Side-chain changes in a nanobody against a bacterial response regulator

The target is a bacterial response regulator, possibly a single domain of it: MPKNIMIIDDEEDIRTYLMAVLEDNGFQTCTPAPEENVMDALQREQPDLVLLDIMMPQRSGISIFRDLRNTAEIEHVPVALISGIEKATGFFDGEIMPLLEGTDLTPPDGFIEKPIRIGQLLAVVEKILETKGEKGEFSD

The starting binder is a nanobody (VHH): QVQLQESGGGLVQPGGSLRLSCAASGSSISNYVVGWYRQPPGKQREWVATIFLADGTLYADSVKGRFAISRDNAKNTVYLQMNDLKPEDTAVYYCNANRGPAESWGQGTQVTVSS

In silico complex, binder last:
């Protein structure tokens, strides 16, 4: 069965680009429906990996990450964070990990900085799925 | 379970450089998210830098542009290159490796930046 990758990013151009690249490389993709609660989409889709944009204007990617890690059915789902282009657009890229301090939450598995290059995207996705997937020492 | 040993700390003048090493044993460091943390005198431990699976990196704002984290899988080691050191970088530096619920810490290495 192809691995199912959920894309959580408010930018339609980014979602379309990521879906096309990933599907051309043998993955299935999904996204939350417009205005759908992201946690409901996660429970429904049960993805093998989440690509999560942390710099979304209308919802906190860090809060979504925290909720994911605090929900027993999905707390182990691998997550790669996607961060905006350098300093011009956001302040959080250097403070993401401090926002997670004081919790016992497992950190994100991967990190992709925009602009997203196909080679980096595939390398991150493939490494995470290899490490955390069916063959990993920590599966089951 | 991965085991971690830091080395490379020492006394250095402001503006100087040091390279810290986090040598791993018992498991391949390539399968872990690895972070450097530091505890300054009299303060709580704070995050410094992280290298993720497939080698994405992220830095605290206070060290961005001066520090570089890297991974050498052949030596099973993660490095923190620290340049343009300042007195406020004085701390015990720790590495941390995380793979899901499994987490390991090293014992720390002292860095002192003093004139």

Numbering runs sequentially along each chain and follows no antibody scheme. In the starting model, the binder's CDR2 covers target Pro108 through Phe111, where a loop enters a strand, and joins CDR1 against the helix carrying target Lys127 and Thr131. CDR3 meets target Thr106 and Pro107, and framework Trp47 rests on target Met97. Every structure and outcome described here is computed, and none has been measured.

Round 1 puts valine in place of the binder's Phe52, in CDR2, and is expected to reduce affinity. The phenylalanine ring spans target Pro108, Asp109, Gly110 and Phe111, whereas valine reaches only Asp109 and Gly110. Valine is still nonpolar but seems too small for this surface. The starting design remains the running best.

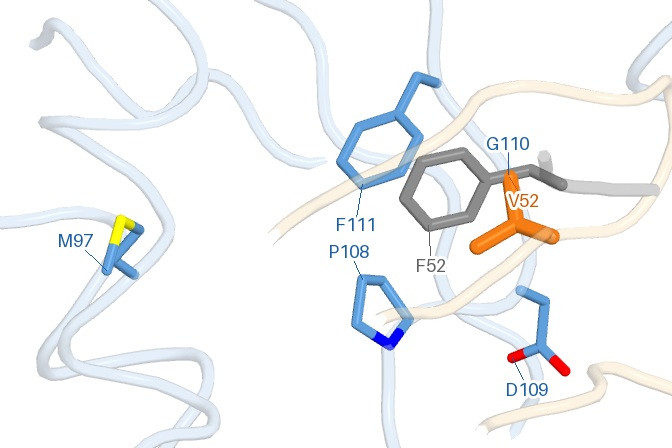
Valine (orange) in place of binder Phe52 (gray), with target Met97 and Pro108 through Phe111 in blue. Only one of the repeated predictions is pictured each time, with dashes for its possible hydrogen bonds; the description keeps to bonds found in a majority of the models.

Round 2 tries leucine in place of Asn98 in CDR3, which is computed to be strongly unfavorable. Both side chains lie against target Pro107, but binder Asn31 loses its hydrogen bond and packing with target Thr131. The asparagine may help position the binder's loops, and it stays.

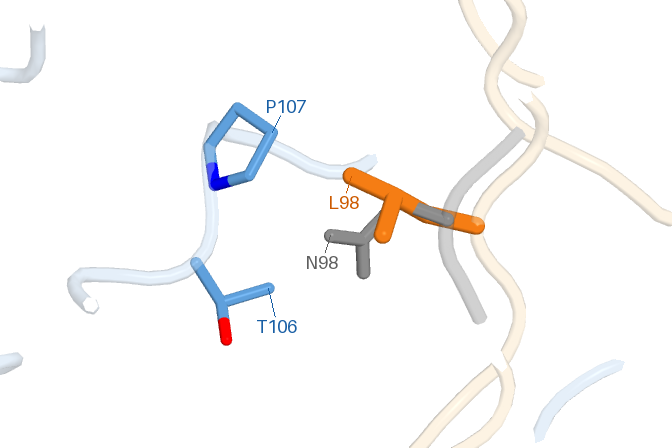
Leucine in place of binder Asn98, beside target Thr106 and Pro107.

In round 3, glutamate in place of Ser30 in CDR1 is expected to enhance affinity. Serine only grazes target Lys127, while the longer, negatively charged glutamate forms a salt bridge with it, the likely source of the gain. Binder Leu58 also picks up target Met97, and binder Asp61 is no longer near the like charge of target Asp93. This design becomes the running best.

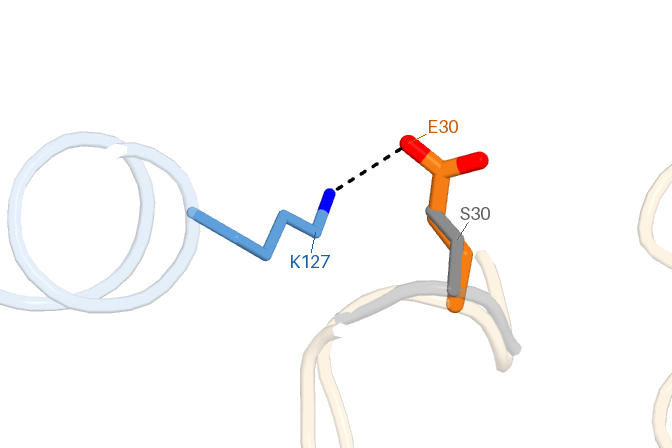
Glutamate in place of binder Ser30, with target Lys127.

Round 4 places aspartate in place of the binder's Phe52 and yields a far poorer predicted binder. In the running best the ring covers target Met97 and Pro108 through Phe111; the variant cannot be placed reliably on the target. Aspartate removes a broad nonpolar face and would bring a negative charge near target Asp109, and both probably hurt. Phe52 is kept.

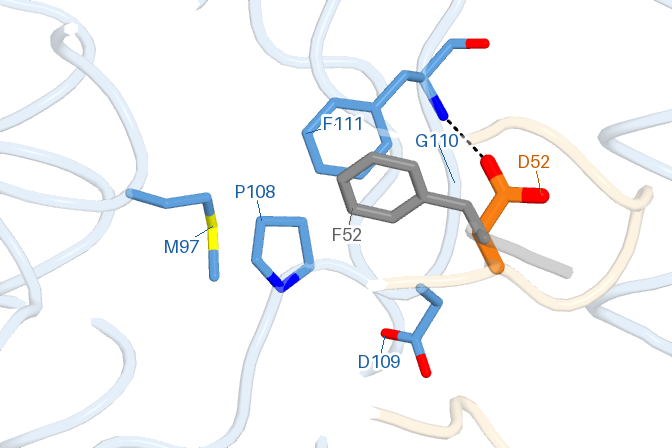
Aspartate in place of binder Phe52, with target Met97 and Pro108 through Phe111.

Round 5, valine in place of Leu58 in CDR2, is computed to be unfavorable. Leucine touches target Asp93, Ile96, Met97 and Phe111. With valine the binder shifts, and the side chain meets target Ala88 and Phe92 instead. Framework Tyr37 and Trp47 gain contacts, but these apparently do not make up for the shorter side chain, and the change is dropped.

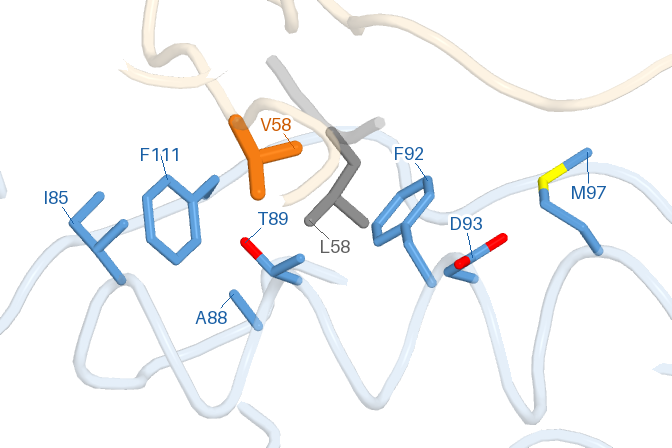
Valine in place of binder Leu58, among target residues including Ala88, Phe92, Met97 and Phe111.

With proline in place of Leu53 in CDR2, round 6 is expected to reduce affinity sharply. Leu53 makes a backbone-to-backbone hydrogen bond with target Asp109, and its side chain lies against that residue, Ile128 and Thr131. The variant has no dependable modelled pose. Proline lacks an amide hydrogen and restricts the backbone, so it may disrupt that pairing. The running best stands.

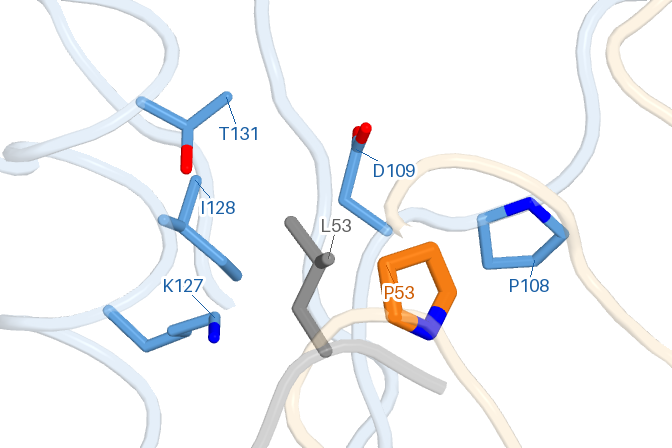
Proline in place of binder Leu53, with target Pro108, Asp109, Lys127, Ile128 and Thr131.

Round 7 tests serine in place of the same Leu53, and it too is a far poorer predicted binder. Again the model settles on no trustworthy arrangement. Serine could in principle keep the backbone hydrogen bond, which suggests that nonpolar bulk against target Ile128 matters in its own right. Leucine stays.

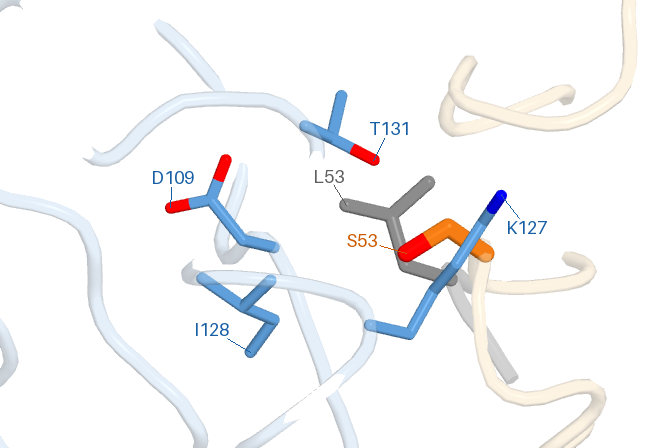
Serine in place of binder Leu53, overlaid on the earlier design's pose, with target Asp109, Lys127, Ile128 and Thr131.

In round 8, leucine in place of the binder's Glu30 is computed to be unfavorable. Leucine still lies against target Lys127 but cannot form the salt bridge. Since glutamate is favored over both serine and leucine, charge pairing appears to count for more than contact alone. Glu30 is carried forward.

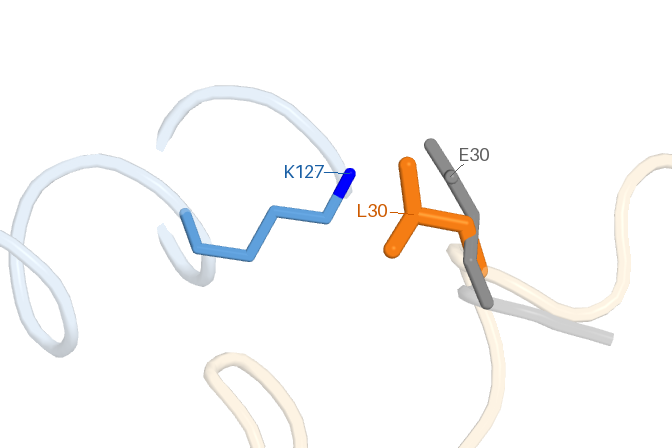
Leucine in place of binder Glu30, beside target Lys127.

Round 9 puts lysine in place of Glu103 in CDR3 and gives a better predicted binder. The glutamate has no consistent partner, whereas lysine hydrogen-bonds to the backbone of target Thr103 and Leu105; its amine is a natural donor to loop carbonyls. The binder also shifts. Its Tyr37 gains target Met97 and its Trp47 gains target Phe92 and Asp93, while its Leu53 loses packing against target Asp109 and its Leu58 leaves target Ile96 and Met97. The gain may come from the new bonds, the new seating or both. Lys103 joins Glu30 in the running best.

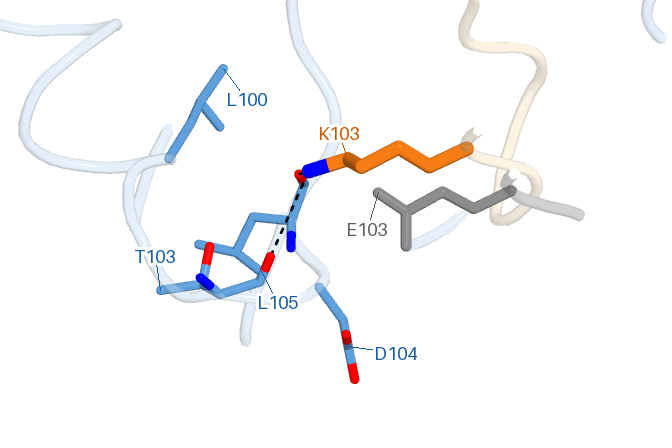
Lysine in place of binder Glu103, with target Leu100, Thr103, Asp104 and Leu105.

Round 10, arginine in place of Val33 in CDR1, is expected to reduce affinity greatly. Valine sits against target Asp109, but arginine lies against target Pro107 and forms no salt bridge with the aspartate. The binder moves, its Thr50 and Phe52 both lose target Phe92, and its Tyr37 trades target Met97 for Glu101. There is probably too little room for so long a side chain, and Val33 remains.

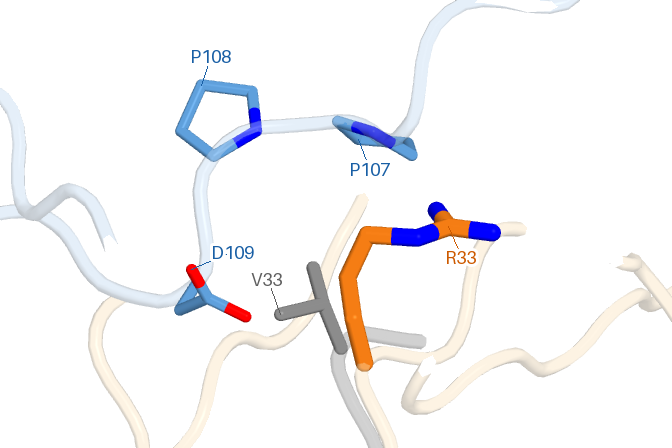
Arginine in place of binder Val33, with target Pro107, Pro108 and Asp109.

Round 11 tries proline in place of the binder's Leu58, a change computed to be strongly unfavorable. Leucine now contacts target Ala88, Phe92 and Phe111, of which proline keeps only Phe92. Despite some new packing elsewhere, binder Thr50 loses target Phe92, and binder Arg99 and Lys103 lose their hydrogen bonds to target Thr131 and Leu105. Shorter reach and a constrained backbone may both contribute. The change is discarded.

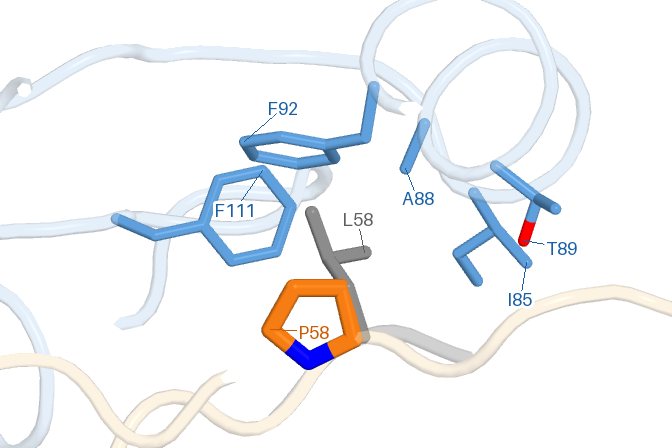
Proline in place of binder Leu58, with target Ile85, Ala88, Thr89, Phe92 and Phe111.

In round 12, asparagine in place of the same Leu58 makes a poorer predicted binder. It touches target Phe92 and hydrogen-bonds to the backbone of target Ala88, but gives up target Phe111. Binder Asp61 and Lys64 gain hydrogen bonds, though Asp61 nears the like charge of target Asp93, and binder Lys103 loses its bond to target Leu105. Valine, proline and asparagine all miss target Phe111, so reaching that ring may be leucine's advantage. Leu58 is retained.

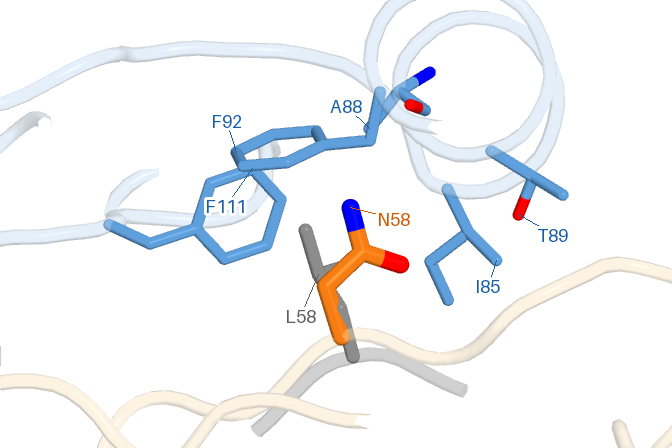
Asparagine in place of binder Leu58, with target Ile85, Ala88, Thr89, Phe92 and Phe111.

Round 13 puts isoleucine in place of the binder's Leu53 and leaves predicted affinity about the same. The backbone bond to target Asp109 and the contact with Ile128 persist, while packing moves from target Thr131 to Lys127. Set beside serine and proline, this suggests that a sizable aliphatic side chain matters more than its exact branching. The running best keeps leucine.

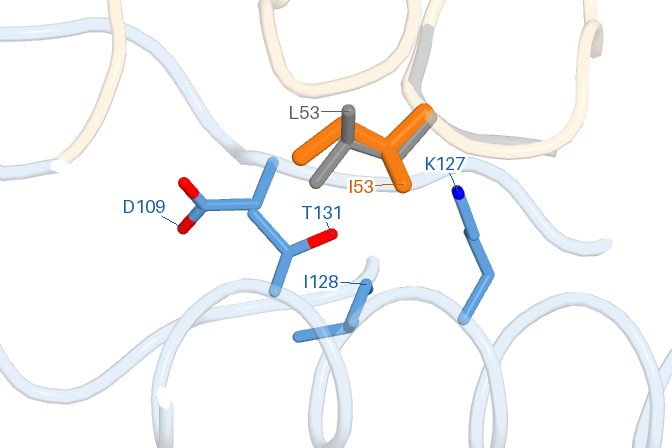
Isoleucine in place of binder Leu53, with target Asp109, Lys127, Ile128 and Thr131.

Round 14, glycine in place of Tyr59 in CDR2, is computed to be roughly neutral. Either residue only brushes target Thr89, so the ring seems to add little to the interface. The change is not adopted.

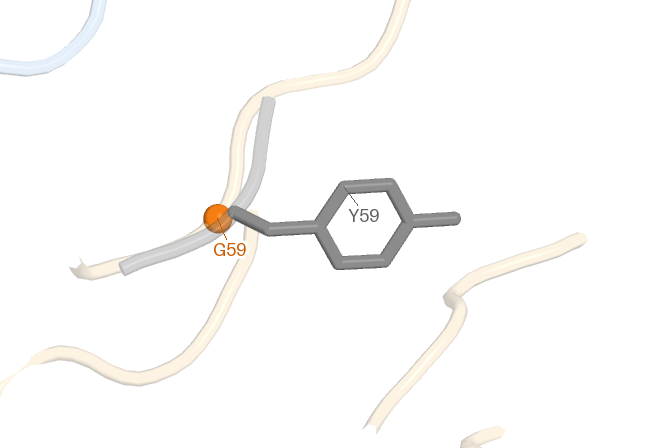
Glycine in place of binder Tyr59, with no target residue near enough to be drawn.

With leucine in place of Pro101 in CDR3, round 15 is expected to enhance affinity. Proline rests on target His76, and leucine on the neighboring Glu75. Binder Asn98 and Lys103 both gain packing against target Thr106, although Lys103 loses its hydrogen bond to target Thr103. Removing proline's constraint may let CDR3 fit the target loop more closely. Leu101 enters the running best.

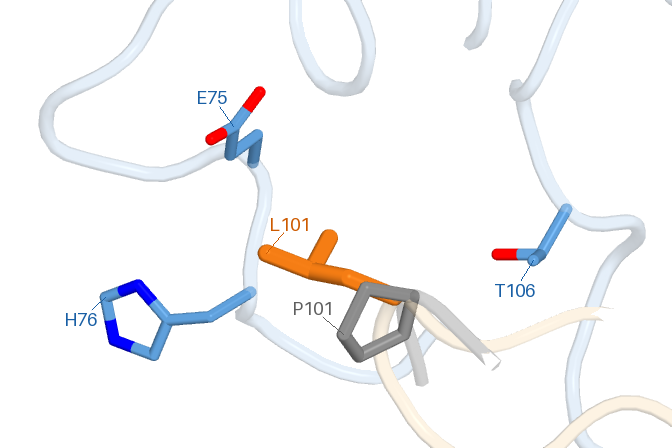
Leucine in place of binder Pro101, with target Glu75, His76 and Thr106.

Round 16 tests asparagine in place of Tyr32 in CDR1, with essentially no effect on expected affinity. Neither residue keeps a lasting contact with the target, which probably explains the indifference. Tyr32 stays.

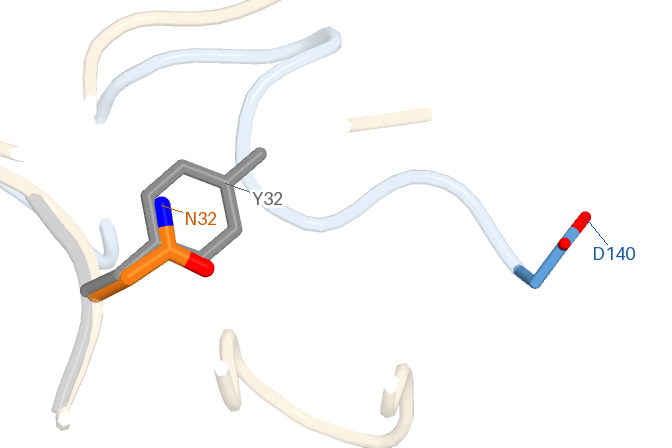
Asparagine in place of binder Tyr32, with target Asp140.

In round 17, valine in place of Ala54 in CDR2 is computed to be unfavorable. Alanine fits against target Val124 and Lys127. Valine keeps both and adds target Ala123, but binder Phe52 loses its contact with target Asp109. The extra bulk against the helix may nudge CDR2 out of its best fit, and alanine is kept.

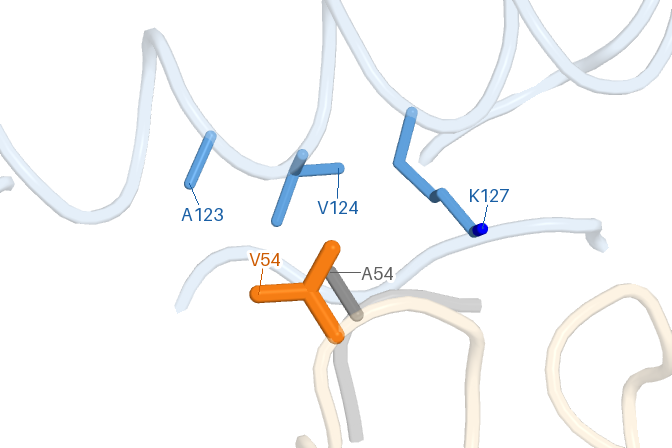
Valine in place of binder Ala54, against target Ala123, Val124 and Lys127.

Round 18 puts arginine in place of Gly100 in CDR3 and gives a comparable predicted binder. The backbone hydrogen bond to target Thr106 survives, and arginine adds one to the backbone of target Lys132. The contacts do not explain why this brings no gain. The running best is unchanged.

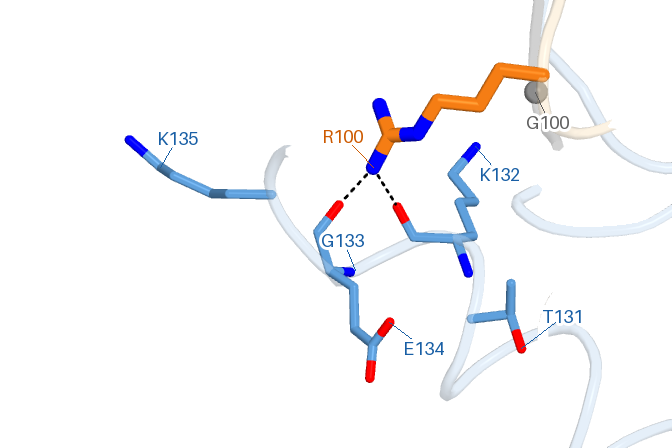
Arginine in place of binder Gly100, with target Thr131 through Lys135.

The best design overall comes from round 15, with glutamate in place of Ser30, lysine in place of Glu103 and leucine in place of Pro101. It is a far better predicted binder than the start, and its interface is modelled with confidence.

Its sequence is: QVQLQESGGGLVQPGGSLRLSCAASGSSIENYVVGWYRQPPGKQREWVATIFLADGTLYADSVKGRFAISRDNAKNTVYLQMNDLKPEDTAVYYCNANRGLAKSWGQGTQVTVSS

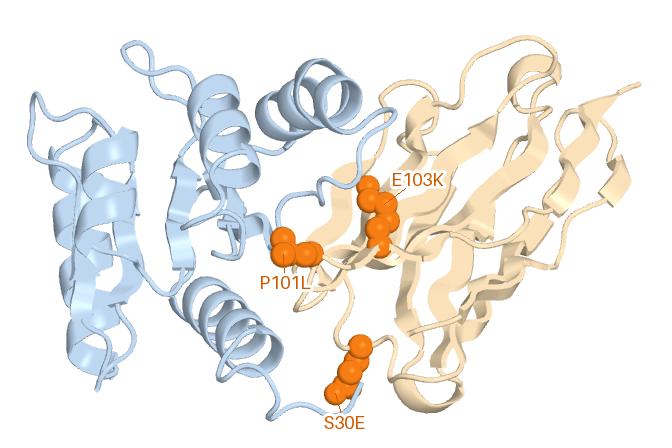
The whole final complex, with the target in pale blue, the binder in pale orange and the side chains that differ from the start as orange spheres.

Against this target, the predictions favor a nonpolar, closely fitted CDR2. Binder position 52 does best with a broad aromatic ring over target Phe92 and Pro108 through Phe111. Position 53 takes leucine or isoleucine against target Ile128, with its backbone paired to target Asp109. Position 54 is better kept small, and leucine at 58 reaches target Ala88, Phe92 and Phe111. Framework Tyr37 and Trp47 extend this surface over target Met97, though neither is varied here.

Around that core, the predictions favor glutamate at binder position 30 to pair with target Lys127, lysine at 103 to bond to the target's loop backbone, and leucine over proline at 101, with compact Val33 and polar Asn98 left as they are. Binder positions 32, 59 and 100 tolerate the one change tried at each, without benefit. The models disfavor small or polar residues at 52, 53 and 58, proline at 53 or 58, and added bulk at 33 or 54. A new contact or hydrogen bond does not by itself raise predicted affinity, especially when it costs packing in CDR2.